# Shaping a minibinder against a DUF4160 protein

The target is a DUF4160 domain-containing protein from Gammaproteobacteria, and the sequence used here may be one domain of it. Its site combines an N-terminal stretch bearing aromatic side chains, an acidic loop with the adjoining strand, and part of a later helix.

Target sequence: MSFKGTKWFYEDSPEQFESLDELTEHLHSLLSSQTLVSDDIDPDGPVLTEIKQLVKRVDGLKIEIYSNEHPPPHFHVITSDSKASFRLDNCELIEGSLTSKQKRKVEYWFNEMNAKKALISVWNNTRPANCTVGQYYEIGNE

The starting design is an 86-residue minibinder: SLRRAVRRYFFNVMEDLFNEAAKMSDAEIKRKIKNIDAVLEEMVKKHPDFKKFPKKVQKKLRKKLKVEMKKLLQAVRRMKAEEAAQ

Here is the predicted structure of the unmutated complex.
Amino acid sequence: MSFKGTKWFYEDSPEQFESLDELTEHLHSLLSSQTLVSDDIDPDGPVLTEIKQLVKRVDGLKIEIYSNEHPPPHFHVITSDSKASFRLDNCELIEGSLTSKQKRKVEYWFNEMNAKKALISVWNNTRPANCTVGQYYEIGNE
Amino acid sequence: SLRRAVRRYFFNVMEDLFNEAAKMSDAEIKRKIKNIDAVLEEMVKKHPDFKKFPKKVQKKLRKKLKVEMKKLLQAVRRMKAEEAAQ
């Protein structure tokens, strides 16, 4: 019996995670949770709120960062039904699609929960040793 | 940010309670549910960063924790029952 198997796991902070597996498990918990991201124009940003409606389970979720891809730095969110690629600097969708609700949860996870920090760490650790394109360091945190 | 700190606090309390409850008998978990206010105050003492939050945040967080801790304890009871049935 494990806390990661509970519905409360999405409340964990992902910013200290060291692997894509941990990030995938966490994002899966969020995408499957009975929550909704509001897009209110609020000085404090978007808000994650609990809802009563059931949320469709996401199947086959993977997050991938490929060591041989060219700039700009990006990550892939893959499900059994879809594939989406996002910029690592601002979470802008650059290829593919997700549902609108899923995309908003990925953006919340990246920005508000600061999964960005962990994703940058994984990107930096997957660069080939002889790569002339350097590591990514965040300049400006919004 | 304050939201991130509150979320981290909530998670730490919930995980701590889960780990404790996983070691408890079903009868002890039932007693904890009946005395959830006492359980909440024990957790706040064990996790003292609670006092660093603004008072409005503390009040809202107490309400959320009370509800979610009760749900968590019931979930642990269900998980134990499922393990025993296997």

All structures and binding outcomes below come from computation, and none has been measured.

The binder meets the target with helix 1, which includes positions 3 to 18, and helix 5, which includes positions 64 to 83. Each candidate carries replacements chosen by a script and is compared with the reference, meaning the best design so far.

## The target's N-terminus and nearby charges

Q: What happens when the starting design takes Phe18His and Glu83Asp?

A: The pair is predicted to be very damaging. In the reference, binder Phe18 rests against target Met1, Ser2, Phe3 and Thr6, while binder Glu83 hydrogen-bonds to the backbone of Met1. The candidate has no reliable modelled placement. A more polar ring and a shorter acid may both loosen the hold on the N-terminus, but their effects cannot be separated.

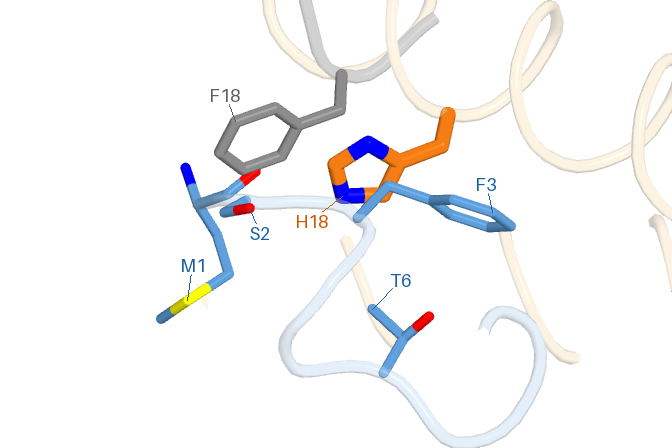
Phe18His beside target Met1, Ser2, Phe3 and Thr6, with the old side chain in gray, the new one in orange and target residues in blue. The close-ups each come from a single predicted structure, whose polar contacts are dashed; the text counts only contacts that most of the models share.

Q: How do the charge reversals Glu15Lys and Lys71Glu fare?

A: They are expected to help, and both enter the reference. Binder position 15 trades contact with target Phe3 for a salt bridge to target Asp12. Position 71, formerly a positive charge beside target Lys7, now forms a salt bridge with it and still touches target Trp8. Better charge matching is a likely reason, though neither replacement can take the credit alone.

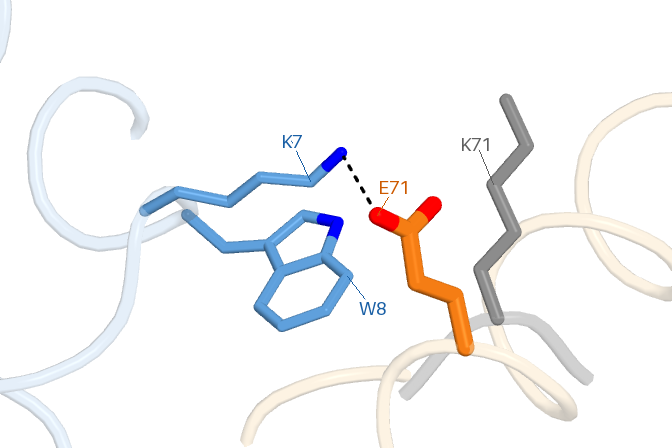
Lys71Glu with target Lys7 and Trp8.

Q: What about Ala22Gln, Leu72Glu and Glu83Gln?

A: The modelled interaction gets weaker, so the reference stays. Binder position 22 loses its faint contact with target Met1, and position 83 loses both its hydrogen bond and its contact there. Glu72 still meets target Trp8, but puts a charge where a nonpolar side chain was. The binder also shifts on the target, which further obscures the cause.

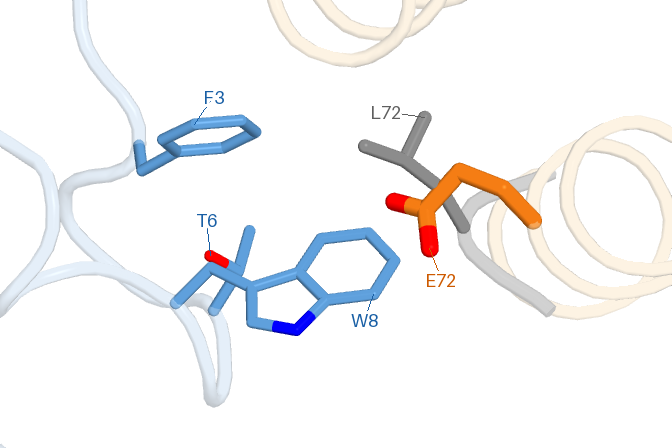
Leu72Glu near target Phe3, Thr6 and Trp8.

Q: What does Phe18Asp do on its own?

A: It is strongly disfavored by the calculation. Binder Asp18 reaches target Phe3 but gives up Met1, Ser2 and Thr6. A short, charged side chain probably cannot cover the surface that the broad phenyl ring does, and is costly to shield from water.

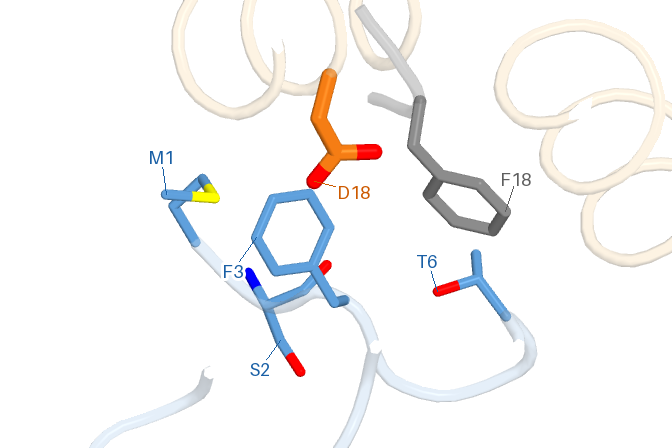
Phe18Asp against target Met1, Ser2, Phe3 and Thr6.

## Around target Trp8 and its acidic neighbors

Q: How does the design respond to Lys64Ser?

A: This replacement is expected to hurt. In the current reference, binder Lys64 forms a salt bridge with target Glu50, whereas serine makes no lasting contact. The position seems to need lysine's reach, its charge or both.

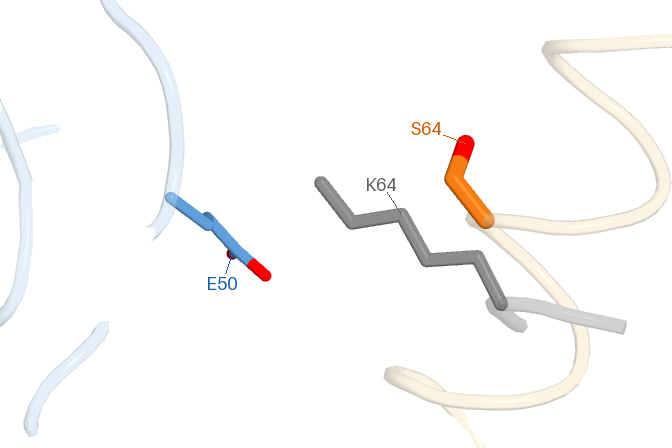
Lys64Ser and target Glu50.

Q: What comes of combining Lys15Glu, Lys80Leu and Glu83Leu?

A: The modelled interaction gets much weaker. Returning binder position 15 to glutamate removes the salt bridge to target Asp12. Both leucines touch target Met1, but the side chain of Leu83 cannot hydrogen-bond to its backbone. Nonpolar contact apparently fails to make up for the lost polar links.

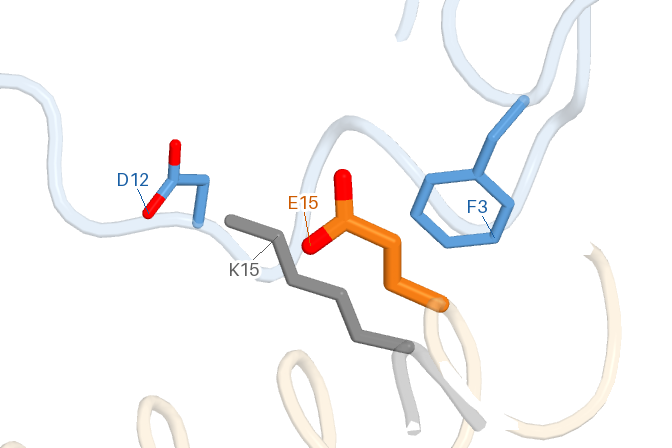
Lys15Glu with target Phe3 and Asp12.

Q: What is the effect of Leu72Ala?

A: It is predicted to be damaging. Binder Ala72 still touches target Trp8, but a methyl group presumably covers less of the indole ring than leucine does. Farther away, binder Arg3 loses its salt bridge to target Asp42.

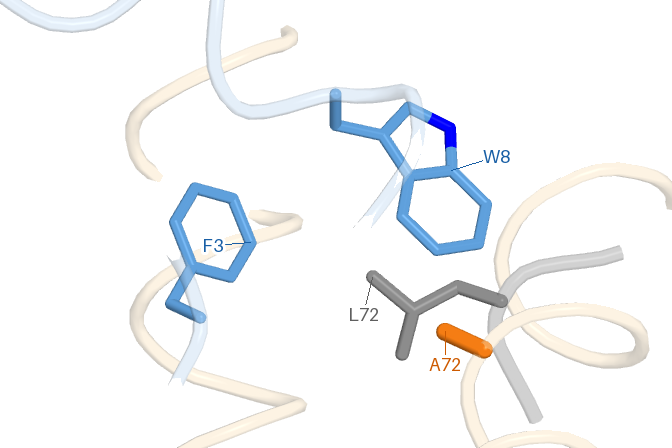
Leu72Ala beside target Phe3 and Trp8.

Q: And Phe10His?

A: The calculation favors it, and His10 joins the reference. Binder Phe10 lies against target Trp8, while histidine instead contacts target Glu11 and hydrogen-bonds to it. A polar ring plausibly suits this acidic neighbor. Elsewhere, binder Met14 gains contact with target Phe3 and binder Glu68 with Trp8, although binder Lys15 loses its salt bridge to target Asp12.

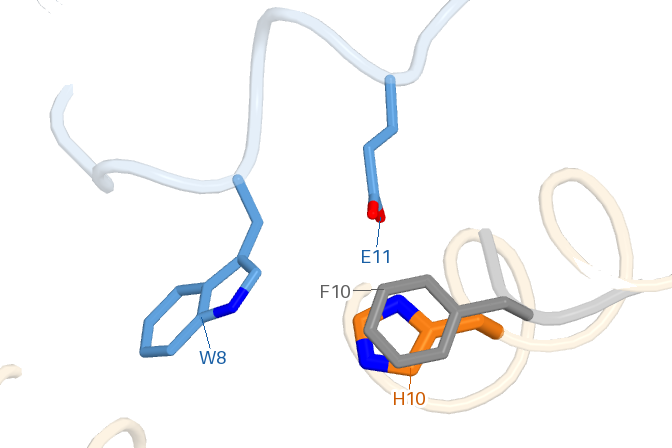
Phe10His with target Trp8 and Glu11.

Q: How does a candidate with Phe11Tyr, Glu71Leu and Lys80Asn compare?

A: It is expected to hurt considerably. Binder Tyr11 keeps the old contacts with target Phe3, Glu11 and Asp12 and adds a hydrogen bond to Asp12, while Asn80 still touches target Met1. Leu71 stays on target Trp8 but cannot pair with target Lys7. That missing salt bridge is a reasonable suspect, though it is not tested alone.

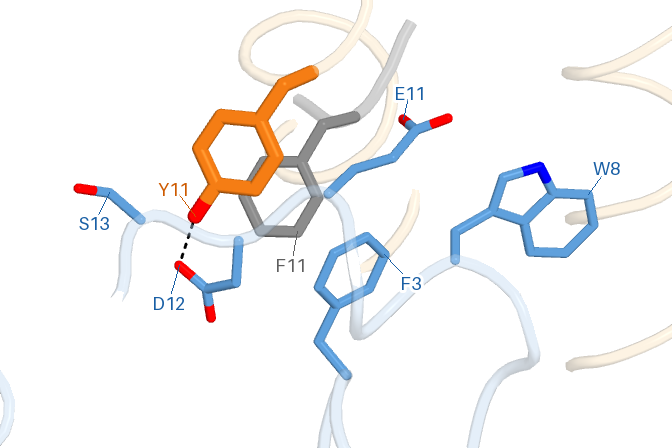
Phe11Tyr among target Phe3, Trp8, Glu11, Asp12 and Ser13.

## The contact faces of helices 1 and 5

Q: What follows from Phe18Leu with Lys64Asn?

A: The calculation strongly disfavors the pair and finds no dependable bound arrangement. The binder gives up both the ring that covers the target's N-terminus and the charge that pairs with target Glu50. Either loss could contribute.

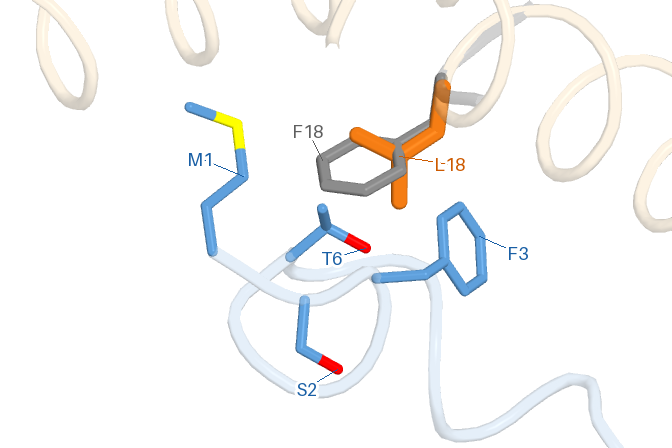
Phe18Leu, with the variant laid onto the earlier design's pose, near target Met1, Ser2, Phe3 and Thr6.

Q: What do Arg3His, Arg7Asp and Leu72Phe do together?

A: They are predicted to be highly damaging. In the reference, binder Arg3 pairs with target Asp42, Arg7 touches target Glu11 and hydrogen-bonds to target Tyr108, and Leu72 sits on target Trp8. Removing positive charge near acids could be costly, as could extra bulk at position 72. The candidate's placement is too uncertain to show new contacts.

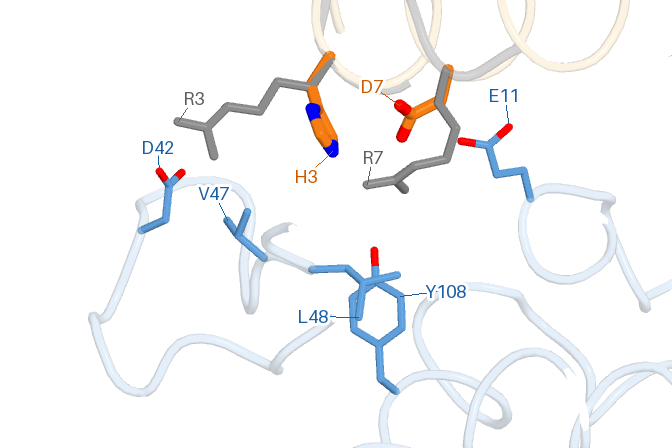
Arg7Asp and Arg3His, overlaid on the earlier design's pose, with target Glu11, Asp42, Val47, Leu48 and Tyr108.

Q: How about Phe18Leu alongside Met79Gln and Lys80Ile?

A: This set is expected to hurt a great deal, and no trustworthy complex emerges. All three original binder residues touch target Met1, so the candidate alters that region from both helices at once. The share of each replacement is unknown.

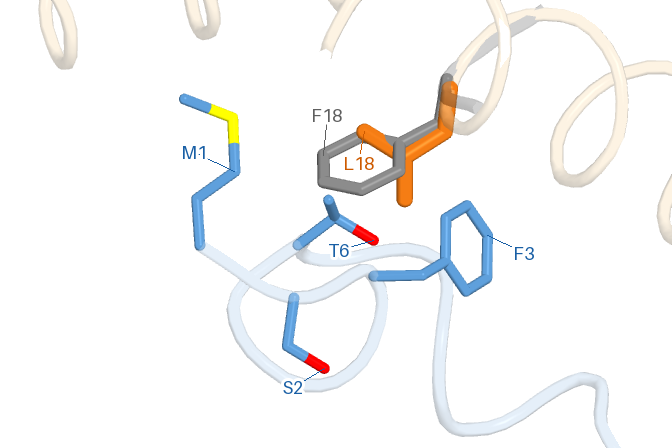
Phe18Leu in this variant, superimposed on the earlier design's pose, beside target Met1, Ser2, Phe3 and Thr6.

Q: Where do Phe18Trp, Glu71Asp and Leu72Met lead?

A: The modelled interaction becomes far weaker. Binder Trp18 touches the same target residues as phenylalanine, and Met72 reaches target Phe3 as well as Trp8. The shorter Asp71 loses the salt bridge to target Lys7, and binder Lys64 loses its bridge to target Glu50. Keeping each side chain's chemical class does not appear to preserve the fit.

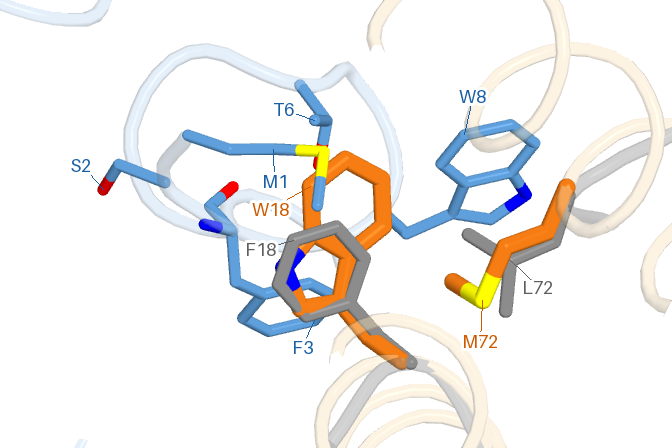
Phe18Trp and Leu72Met, with the old binder laid onto the new pose, among target Met1, Ser2, Phe3, Thr6 and Trp8.

Q: What happens with Lys15Leu, Lys59Glu and Ala75Glu?

A: The combination is predicted to be advantageous, and all three are carried forward. By now binder Lys15 lies against target Phe3 without a salt bridge, and leucine keeps that contact with a side chain that may suit an aromatic ring better. Positions 59 and 75 have no stable target contact before or after, and binder Arg7 loses its hydrogen bond to target Tyr108. The contacts alone do not explain the gain.

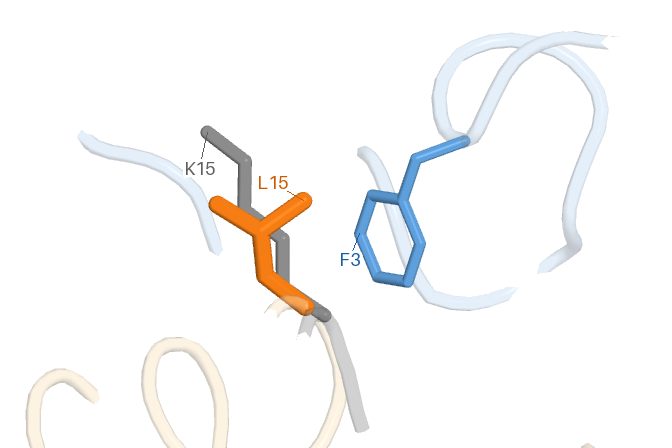
Lys15Leu next to target Phe3.

Q: How does Leu72Phe fare by itself?

A: It is heavily disfavored by the calculation. Binder Leu72 nestles against target Trp8, but with phenylalanine the binder cannot be placed with confidence. Taken with the alanine result, this suggests a space that leucine fills well and a larger, rigid ring does not fit.

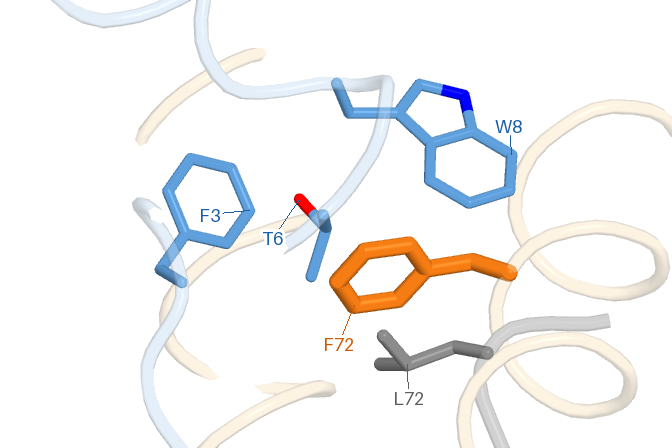
Leu72Phe with target Phe3, Thr6 and Trp8.

Q: And Phe18Leu by itself?

A: The modelled interaction weakens sharply. Binder Leu18 still touches target Met1, Ser2 and Phe3 but misses Thr6, and binder Arg3, Arg4 and Arg7 also lose contacts. Being hydrophobic seems insufficient here, and the flat shape of the phenyl ring probably matters.

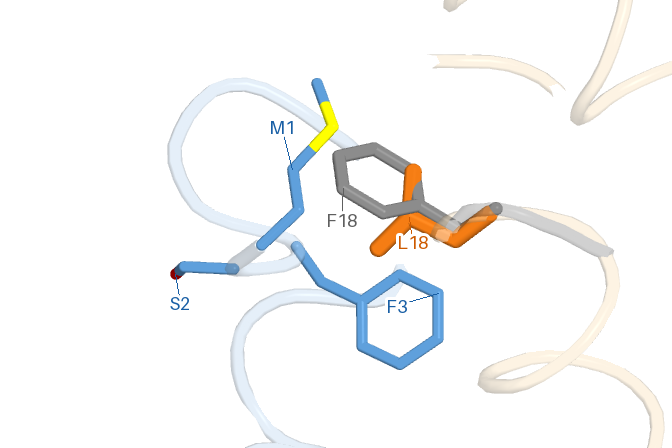
Phe18Leu, with the old binder overlaid on the new pose, beside target Met1, Ser2 and Phe3.

## The acidic loop and other polar contacts

Q: What does Arg3Lys change?

A: It is expected to hurt. Binder Arg3 forms a salt bridge with target Asp42 and leans on target Val47, whereas lysine loses the bridge and only grazes Val47. Since the charge is the same, arginine's longer reach and broad guanidinium group likely make the difference.

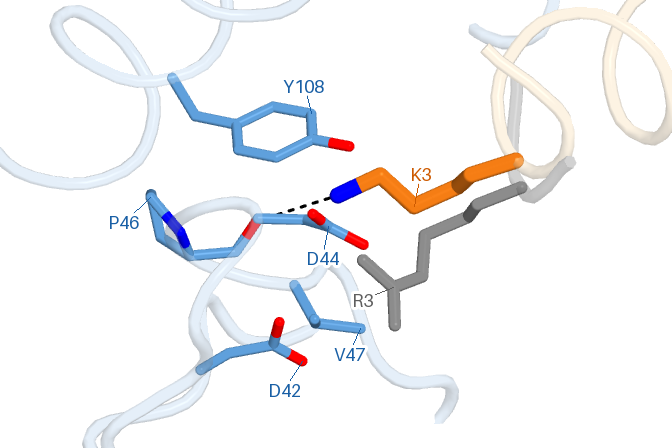
Arg3Lys near target Asp42, Asp44, Pro46, Val47 and Tyr108.

Q: What is the result of Arg4Ile, Glu68Val and Glu83Thr?

A: Together they are predicted to be severely damaging. Each removes a hydrogen bond: binder position 4 to the backbone of target Glu112, position 68 to target Trp8, and position 83 to the backbone of target Met1. Only Val68 stays in contact, on Trp8. Any relief from removing an acid near target Glu11 and Glu50 seems to be outweighed.

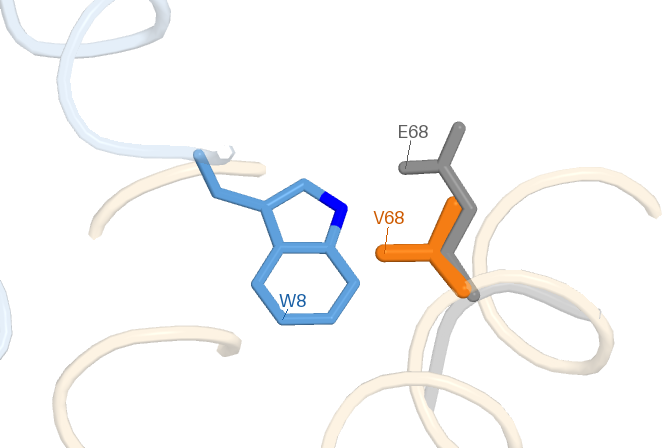
Glu68Val at target Trp8, with the old binder laid onto the new pose.

Q: How does Phe11Asn turn out?

A: The calculation disfavors it. Binder Asn11 still touches target Glu11 and gains a hydrogen bond to target Asp12, but both it and binder Met14 lose contact with target Phe3. The aromatic contact appears to be worth more than the new hydrogen bond.

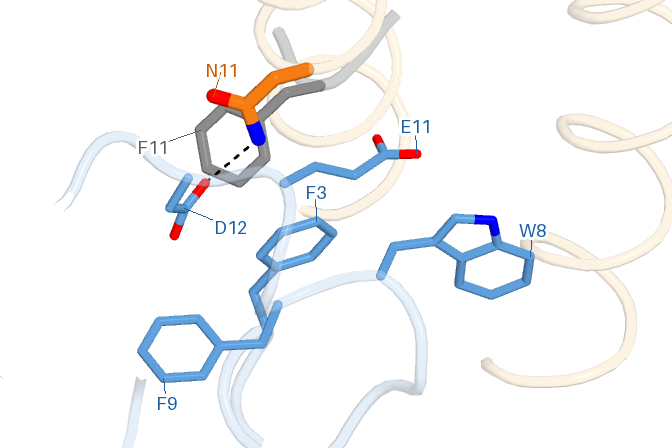
Phe11Asn among target Phe3, Trp8, Phe9, Glu11 and Asp12.

## The interface as a whole

The best design overall carries Phe10His, Glu15Leu, Lys59Glu, Lys71Glu and Ala75Glu relative to the start, and its modelled interaction is much stronger.

Final sequence: SLRRAVRRYHFNVMLDLFNEAAKMSDAEIKRKIKNIDAVLEEMVKKHPDFKKFPKKVQEKLRKKLKVEMKELLQEVRRMKAEEAAQ

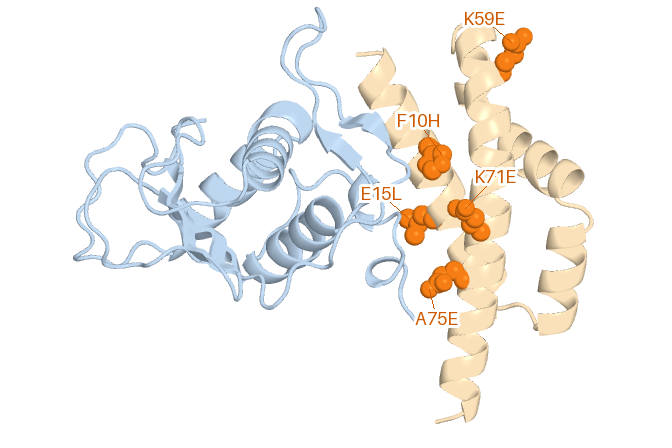
The final complex, with the target in pale blue, the binder in pale orange and side chains that differ from the start as orange spheres.

The predictions favor a closely fitted nonpolar center around target Phe3 and Trp8. On the binder, that means phenylalanine at positions 11 and 18 and leucine at 72, each supported by single replacements, with Met14 and Leu15 alongside. At position 10 they prefer histidine, which can hydrogen-bond to target Glu11.

Around that center, they favor long side chains that complement the target's charges: binder Arg3 for target Asp42, Lys64 for target Glu50 and, on the evidence of combined replacements only, Glu71 for target Lys7. The hydrogen bonds from binder Arg4, Glu68 and Glu83 also look worth keeping, though none is tested alone.

The calculation argues against giving up the phenyl ring at position 18, shrinking or enlarging Leu72, shortening those charged side chains, and trading the aromatic contact at position 11 for a hydrogen bond.